Nanobody swaps against a Lymnaeoidea ubiquitin-like domain

The surface this nanobody covers combines beta strands, a helical stretch and the neighbouring loops of a ubiquitin-like domain-containing protein from Lymnaeoidea. All structures and binding effects described here are computational estimates, and only experiments could confirm them.

Target sequence: MSSSTSTYFDDDEGPREISGFVSLELILQHGHHGTASVFRVEFPLFSSIKLLKKDMEPRIKVKPEFQEWFYKGILLKDDDTMLSLKVNVDDKIVVKERT

Starting nanobody (VHH): QVQLVESGGGLVQAGGSLRLSCAASGSFSSYLYFGWYRQAPGKQRELVAVIFSTGSTGYADSVEGRSTISSDNAKNTVYLQLSSLKPEDTAVYYCNAMNGYTDGNGKFYRYWGQGTQVTVSS

Predicted starting complex, target first:
Amino acid sequence: MSSSTSTYFDDDEGPREISGFVSLELILQHGHHGTASVFRVEFPLFSSIKLLKKDMEPRIKVKPEFQEWFYKGILLKDDDTMLSLKVNVDDKIVVKERT
Amino acid sequence: QVQLVESGGGLVQAGGSLRLSCAASGSFSSYLYFGWYRQAPGKQRELVAVIFSTGSTGYADSVEGRSTISSDNAKNTVYLQLSSLKPEDTAVYYCNAMNGYTDGNGKFYRYWGQGTQVTVSS
């Protein structure tokens, strides 16, 4: 039987460049000594960090202006995108709350 | 389980407009990204536009300024308005939904519609 149209599937279909999204880990650090919360995310390649901060606000409960996003130790600018940063599958972005 | 049904495709002359619709039904989480993709003959499927659960939107460069993605929460429907259509916009357009976020060991789910043909004549 040929496959149905869009249906539930598990995670064995890894991210694809043609999908326009990248799958990665977003790690929210809770202060200097606290635990980190780990989120698996799929972000559109062409969406800005500014928009992604806004999208993540209800999930991580930190307003965008207090979210500092880091990739490979470098603070990301609001105009950066997953595409411009050349983020790879399963890379990590660390989010720290600015006090 | 999410079902997506596209409609609104058809034959249109260059310079014209179409509004594609994607009706979503079934049981799904409150956090889904919706997107439109297209696939022209002999080409790879490409992302055209995305709408986040927050209502924010993004567009591929190829349709920048000529398309608008929007949603009607009351109807569980996502729209793609295409304008100033060109023959190179001829493609099958697919609606897509996915959860863009999971906690810990959660799984990503991706749902696709059957597609709707858009044909732009010169």
């Amino acid at each position: 039987m040929s496959s149905s149209t869009s249906t539930y599937f598990d995670d064995d279909e890894g991210p694809r460049e043609i999908s326009g999204f990248v799958s990665l880990e977003l790690i929210l650090q809770h202060g200097h000594h606290g635990t980190a919360s780990v989120f698996r995310v799929e972000f559109p390649l062409f969406s800005s960090i500014k928009l992604l901060k806004k999208d993540m606000e209800p999930r991580i409960k930190v307003k965008p202006e207090f979210q500092e996003w880091f990739y490979k130790g470098i603070l990301l600018k609001d105009d950066d995108t997953m595409l411009s940063l050349k983020v790879n599958v399963d890379d990590k972005i660390v989010v720290k709350e600015r006090t | 389980q999410v079902q997506l049904v596209e409609s609104g495709g058809g034959l249109v002359q260059a310079g014209g407009s179409l509004r594609l619709s994607c009706a979503a039904s079934g049981s799904f989480s409150s956090y889904l990204y919706f997107g439109w993709y297209r696939q022209a003959p002999g080409k790879q499927r490409e992302l055209v536009a995305v709408i986040f659960s927050t209502g924010s939107t993004g567009y591929a460069d190829s349709v920048e300024g000529r398309s608008t993605i929007s949603s009607d929460n009351a109807k569980n429907t996502v729209y793609l308005q295409l304008s100033s259509l060109k023959p190179e916009d001829t493609a099958v357009y697919y609606c897509n939904a996915m959860n863009g976020y999971t906690d810990g060991n959660g799984k990503f789910y991706r749902y696709w519609g059957q597609g709707t043909q858009v044909t732009v004549s010169s």

Residues are numbered sequentially along each chain, not by an antibody scheme. On the target, the strands contribute F21, S23, V38 to E42 and P44, and the helical stretch contributes L51, L52, K54, D55, P58 and R59. The loops add I18 to G20, F46 to S48 and part of the N-terminal tail.

Every swap is in the nanobody, and each trial is built on and compared with the best design so far. At the outset that is the starting nanobody, which has no reliably modelled position on the target.

Trial 1. With Y101→L/R110→L in CDR3, predicted affinity falls. An aromatic ring and a positive charge give way to aliphatic side chains, but neither version docks convincingly, so no contact explains the loss.

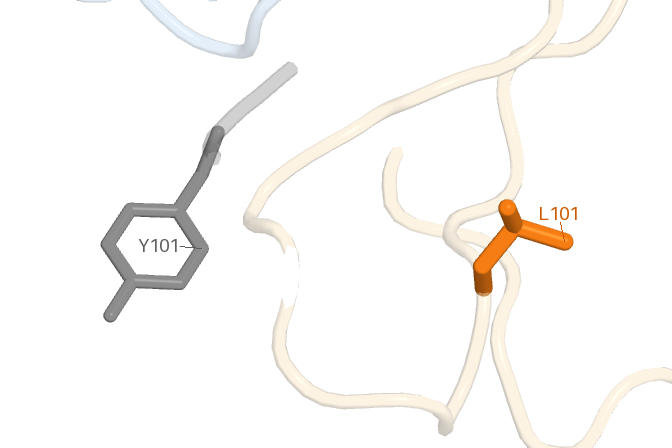
Y101→L with the old binder laid onto the new pose, the old side chain gray and the new one orange; target residues, blue in these close-ups, are too distant to appear. In every panel, a dashed line is a polar contact in that particular model; the text goes by what most predictions agree on, which may be fewer bonds.

Trial 2. G100→A, also in CDR3, is predicted to weaken binding. An added methyl group limits the shapes a backbone can adopt, which may matter in this loop, though the placement remains too uncertain to tell.

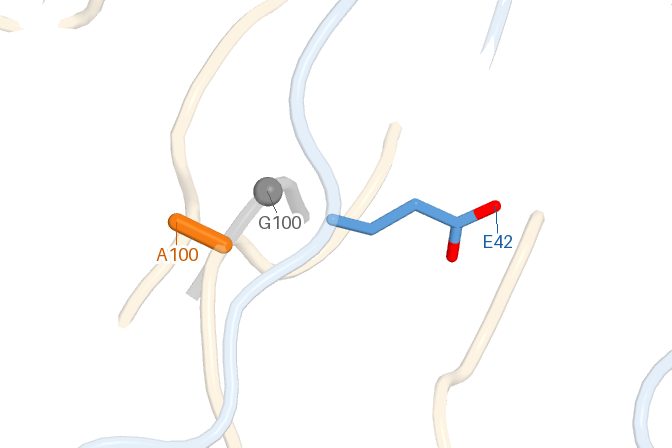
G100→A beside target E42.

Trial 3. For Y31→W/T102→S, in CDR1 and CDR3, predicted binding is reduced. One swap enlarges a ring and the other removes a methyl group. Without a settled binding mode, neither can be singled out.

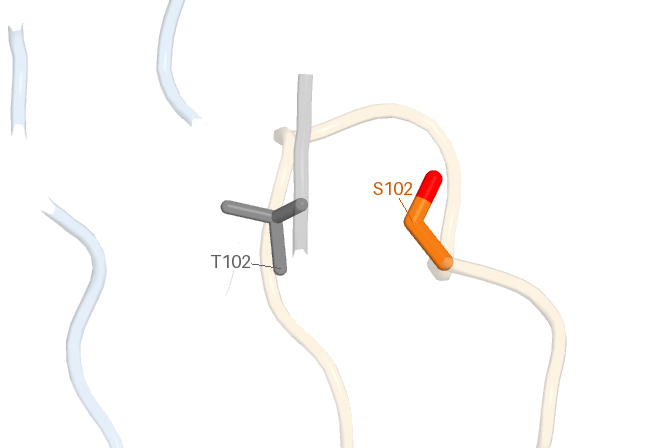
T102→S with the old binder laid onto the new pose and no target residue near enough to draw.

Trial 4. The CDR3 pair F108→T/R110→I lowers predicted affinity. The loop trades a large ring and a long charged side chain for two beta-branched residues, and there are still no dependable contacts to interpret.

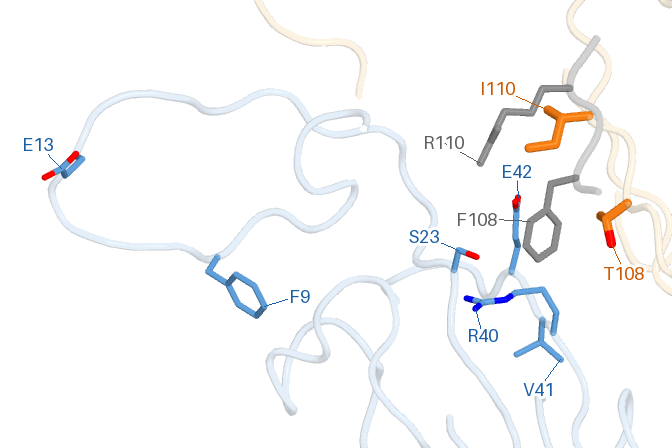
F108→T/R110→I with target residues including R40, V41 and E42.

Trial 5. V50→T in CDR2 is predicted to weaken binding. Threonine has nearly the shape of valine, with a hydroxyl in place of one methyl. The position may prefer a nonpolar group, although the docking is unresolved.

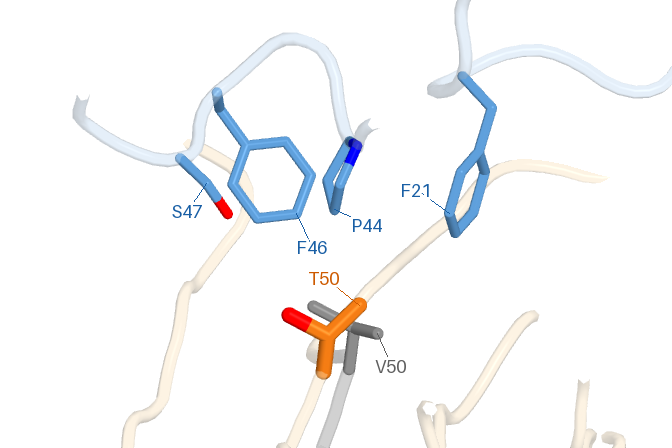
V50→T with target F21, P44, F46 and S47.

Trial 6. With T54→D/K107→S, in CDR2 and CDR3, predicted affinity falls. Both swaps make the nanobody more negative, which might be unhelpful against a target that also carries many acidic residues. No trustworthy complex is available to check that idea.

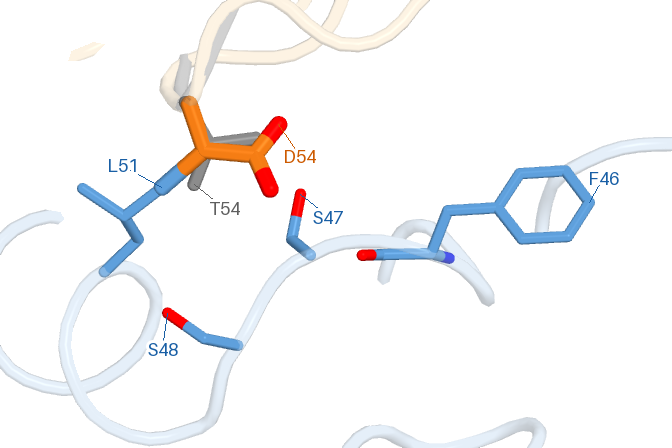
T54→D with the old binder laid onto the new pose, near target F46, S47, S48 and L51.

Trial 7. After T54→V in CDR2, predicted binding is essentially unchanged. The valine grazes L51 on the target helix, apparently too lightly to help. The starting nanobody remains the best design so far.

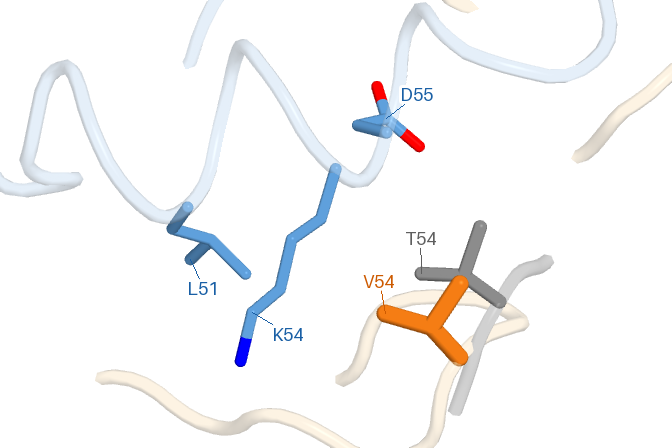
T54→V with target L51, K54 and D55.

Trial 8. G100→E/R110→L in CDR3 reduces predicted affinity, and the nanobody's placement is again uncertain. Both replacements of G100 and all three of R110 have now accompanied a loss, but only G100 has been changed alone.

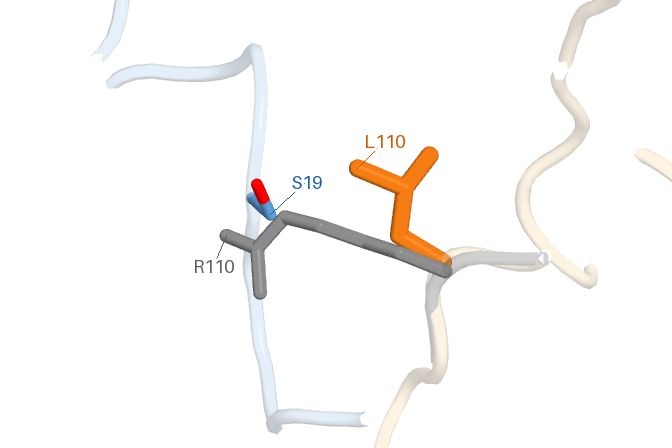
R110→L with the old binder laid onto the new pose, near target S19.

Trial 9. Y101→R/F108→W in CDR3 is predicted to weaken binding. It exchanges one aromatic residue for a positive charge and enlarges another. The models offer no firm contacts to account for the result.

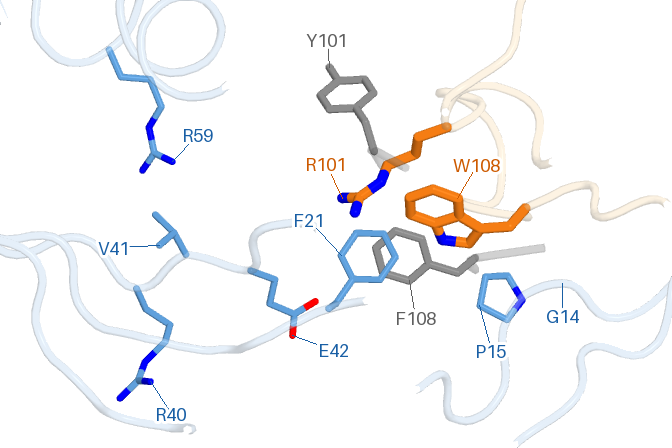
Y101→R/F108→W with target residues including F21, R40, V41, E42 and R59.

Trial 10. With G58→D/G104→D, in CDR2 and CDR3, predicted affinity rises sharply. The nanobody now takes up a defined position. Its D58 lies against target F46, S47 and L51 and hydrogen-bonds to S47, a natural pairing for a short carboxylate. Its D104 rests on target V38 and makes a backbone-to-backbone hydrogen bond with it, despite sitting near the like charge of target E25. Replacing glycines may also stiffen the nanobody's backbone. The credit cannot be divided between the swaps, and both are carried forward in the best design so far.

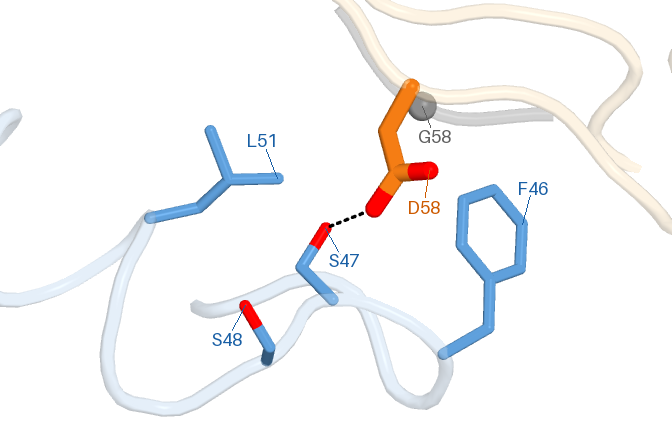
G58→D with target F46, S47, S48 and L51.

Trial 11. For Y33→S/S56→G, in CDR1 and CDR2, predicted binding is reduced. Serine 33 keeps the tyrosine's hydrogen bond to target D55 but loses its packing, while glycine 56 gives up light contact with target L51 and K54. The pose shifts: nanobody T54 no longer packs against target D55, nor D104 against target V38, and nanobody Y101 moves from target M56 to V41. Trimming two side chains probably leaves too little against the helix.

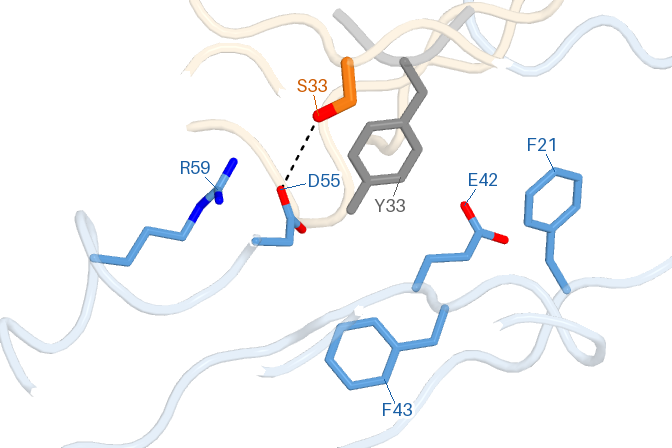
Y33→S with target F21, E42, F43, D55 and R59.

Trial 12. D104→Y/G106→Y in CDR3 lowers predicted affinity. The charge clash with target E25 disappears, but so do the packing and backbone hydrogen bond with target V38, along with glycine 106's faint contact with target R40. Neither tyrosine finds a steady partner, so the added bulk seems to offer nothing in return.

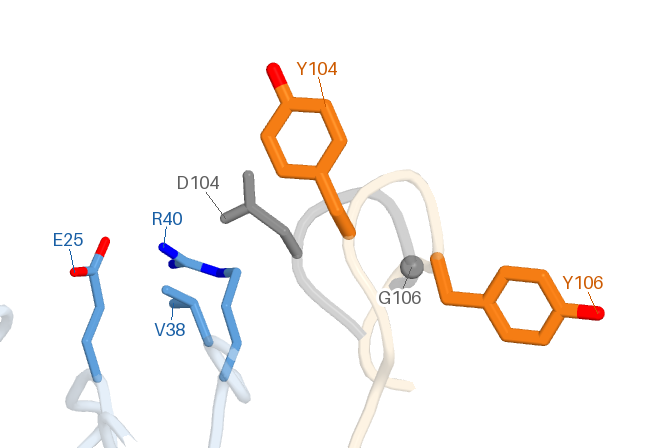
D104→Y/G106→Y with target E25, V38 and R40.

Trial 13. With T57→I/D58→L in CDR2, predicted affinity falls steeply. Position 57 only brushes target L51, before and after. Leucine 58 packs against target P44, F46 and S47, but its side chain cannot make the hydrogen bond to S47. The pose moves, and nanobody L47, F52 and D104 lose their packing on target F21, L52 and V38, respectively. The missing polar anchor is a plausible cause, though the paired swap leaves that unproven.

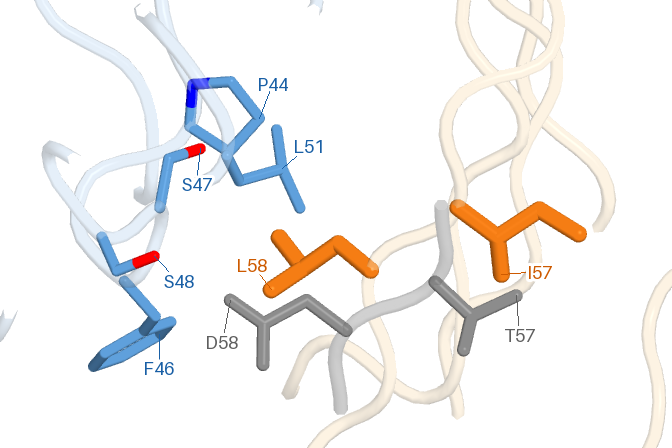
T57→I/D58→L with target P44, F46, S47, S48 and L51.

Trial 14. S56→L in CDR2 is predicted to strengthen binding greatly. Where serine only skimmed target L51 and K54, leucine packs against both and against D55. Elsewhere, nanobody Y101 shifts from target M56 to V41. Charged residues have hydrocarbon stems, and the leucine probably gains by covering these along with L51. This single swap joins the best design so far.

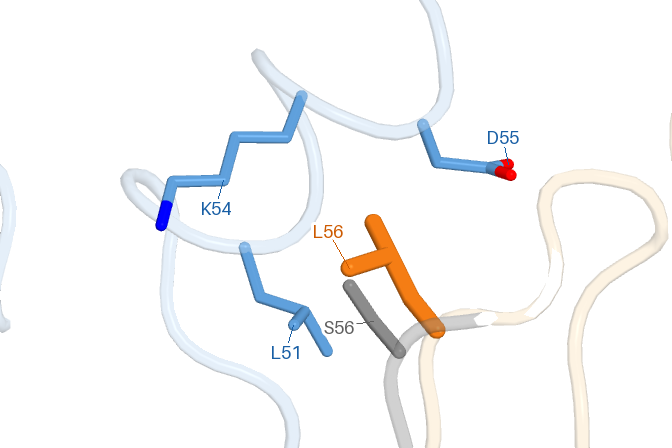
S56→L with target L51, K54 and D55.

Trial 15. After D58→Y in CDR2, predicted binding is greatly reduced. The tyrosine keeps only the contact with target F46, losing S47, its hydrogen bond and L51. In the shifted pose, nanobody Y33 gains target F21 and P44, and nanobody V50 gains target F46. However, nanobody L47 leaves target G20 and F21, and nanobody F52 leaves target L52. Taken with the leucine result, this suggests that a short hydrogen-bonding side chain at 58 holds the wider interface in register.

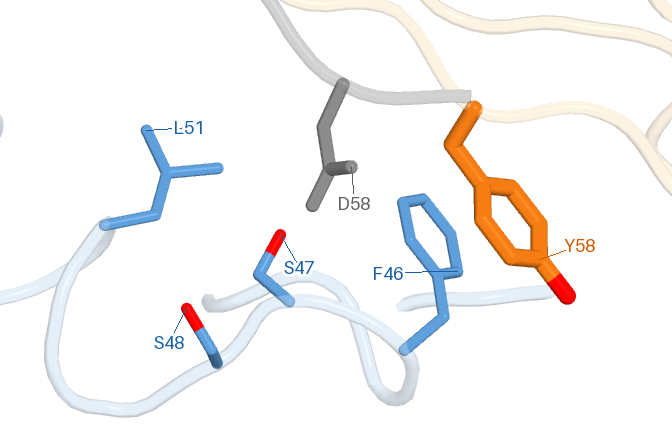
D58→Y with target F46, S47, S48 and L51.

Trial 16. Y59→R/D103→Y, in CDR2 and CDR3, leaves predicted binding about the same. Position 59 has only glancing contact with target F46 either way, and position 103 goes from brushing target V38 and R40 to brushing V38 and F39. Nanobody D104 stops packing against target V38. Both swapped positions appear peripheral, and the pair is not kept.

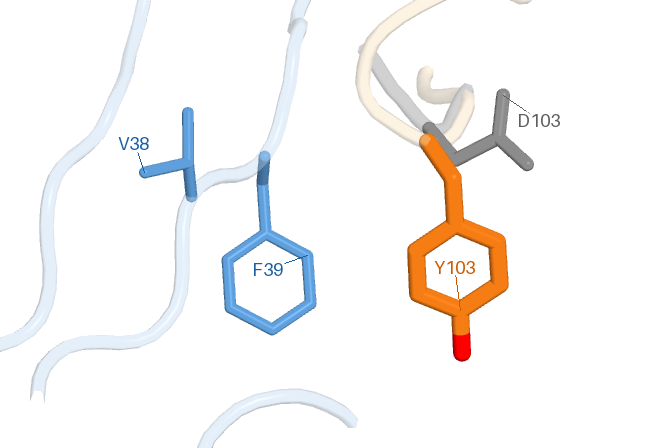
D103→Y with target V38 and F39.

Trial 17. With S53→A in CDR2, predicted affinity holds roughly level. The serine's hydrogen bond to target R59 is lost, and the alanine just reaches target D55. That bond may be worth little because water can replace it. The serine stays.

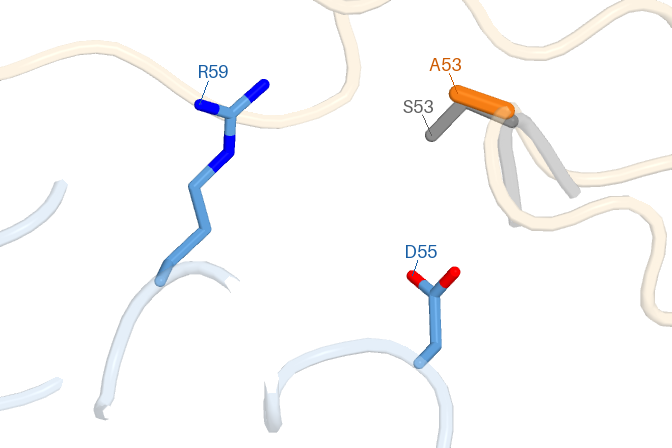
S53→A with target D55 and R59.

Trial 18. For Y33→I/M98→L, in CDR1 and CDR3, predicted binding is improved. Position 33 gives up its hydrogen bond and packing with target D55 and settles against target F21. Leucine 98 keeps the methionine's contacts with target F21 and E42. Nanobody V50 now packs against target F21 and P44, while nanobody D104 loses its packing on target V38. A fuller nonpolar cluster around F21 is a likely explanation, and one that serine 33 could not provide. Neither swap is tested alone, and both are kept.

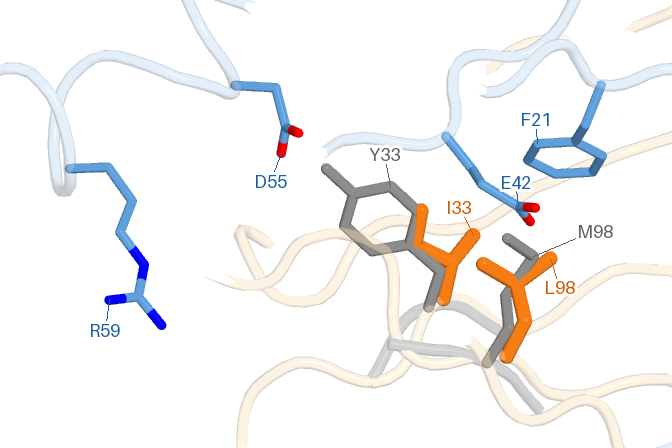
Y33→I/M98→L with target F21, E42, D55 and R59.

The best design overall comes from trial 18 and carries Y33→I/S56→L/G58→D/M98→L/G104→D. Its predicted affinity is far above that of the start, and its interface is modelled with confidence.

Final nanobody: QVQLVESGGGLVQAGGSLRLSCAASGSFSSYLIFGWYRQAPGKQRELVAVIFSTGLTDYADSVEGRSTISSDNAKNTVYLQLSSLKPEDTAVYYCNALNGYTDDNGKFYRYWGQGTQVTVSS

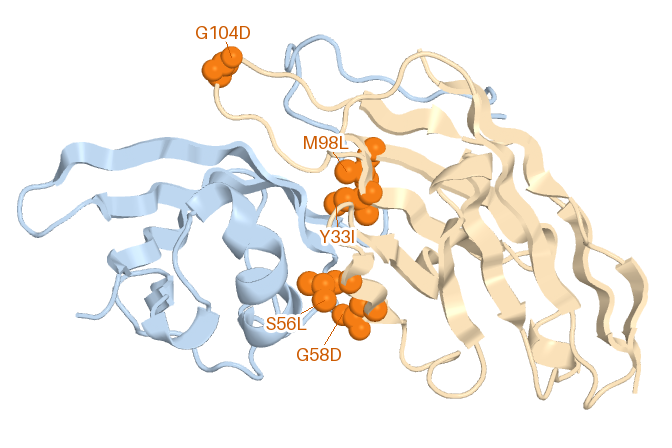
The final complex, with the target pale blue, the nanobody pale orange and the side chains that differ from the start shown as orange spheres.

Against this target, the predictions favor nonpolar side chains gathered around its F21, supplied by nanobody I33, L47, V50 and L98. Beside them, they favor a short hydrogen-bond acceptor, nanobody D58, facing target S47. Along the target helix, the favored design places the ring of F52 against target P44, L51, L52 and D55, and the aliphatic L56 across target K54 and D55. Nanobody T54 hydrogen-bonds to target D55, while the rings of Y31 and Y101 rest on target R59.

On the target's strand, the model pairs the backbones of CDR3 G100 and T102 with target E42 and R40. Nanobody F108 covers target R40 to E42, and the positive R110 forms a salt bridge with target E42. In the framework, nanobody Y37 hydrogen-bonds to the backbone of target S19. These contacts come from the final model, and most are not tested individually.

The predictions argue most strongly against a bulky or nonpolar replacement for nanobody D58. They also disfavor shrinking positions 33 and 56 together, placing tyrosines at both 104 and 106 and, on the starting design, replacing G100 or making V50 polar. The swaps tried at nanobody positions 53, 59 and 103 make little predicted difference.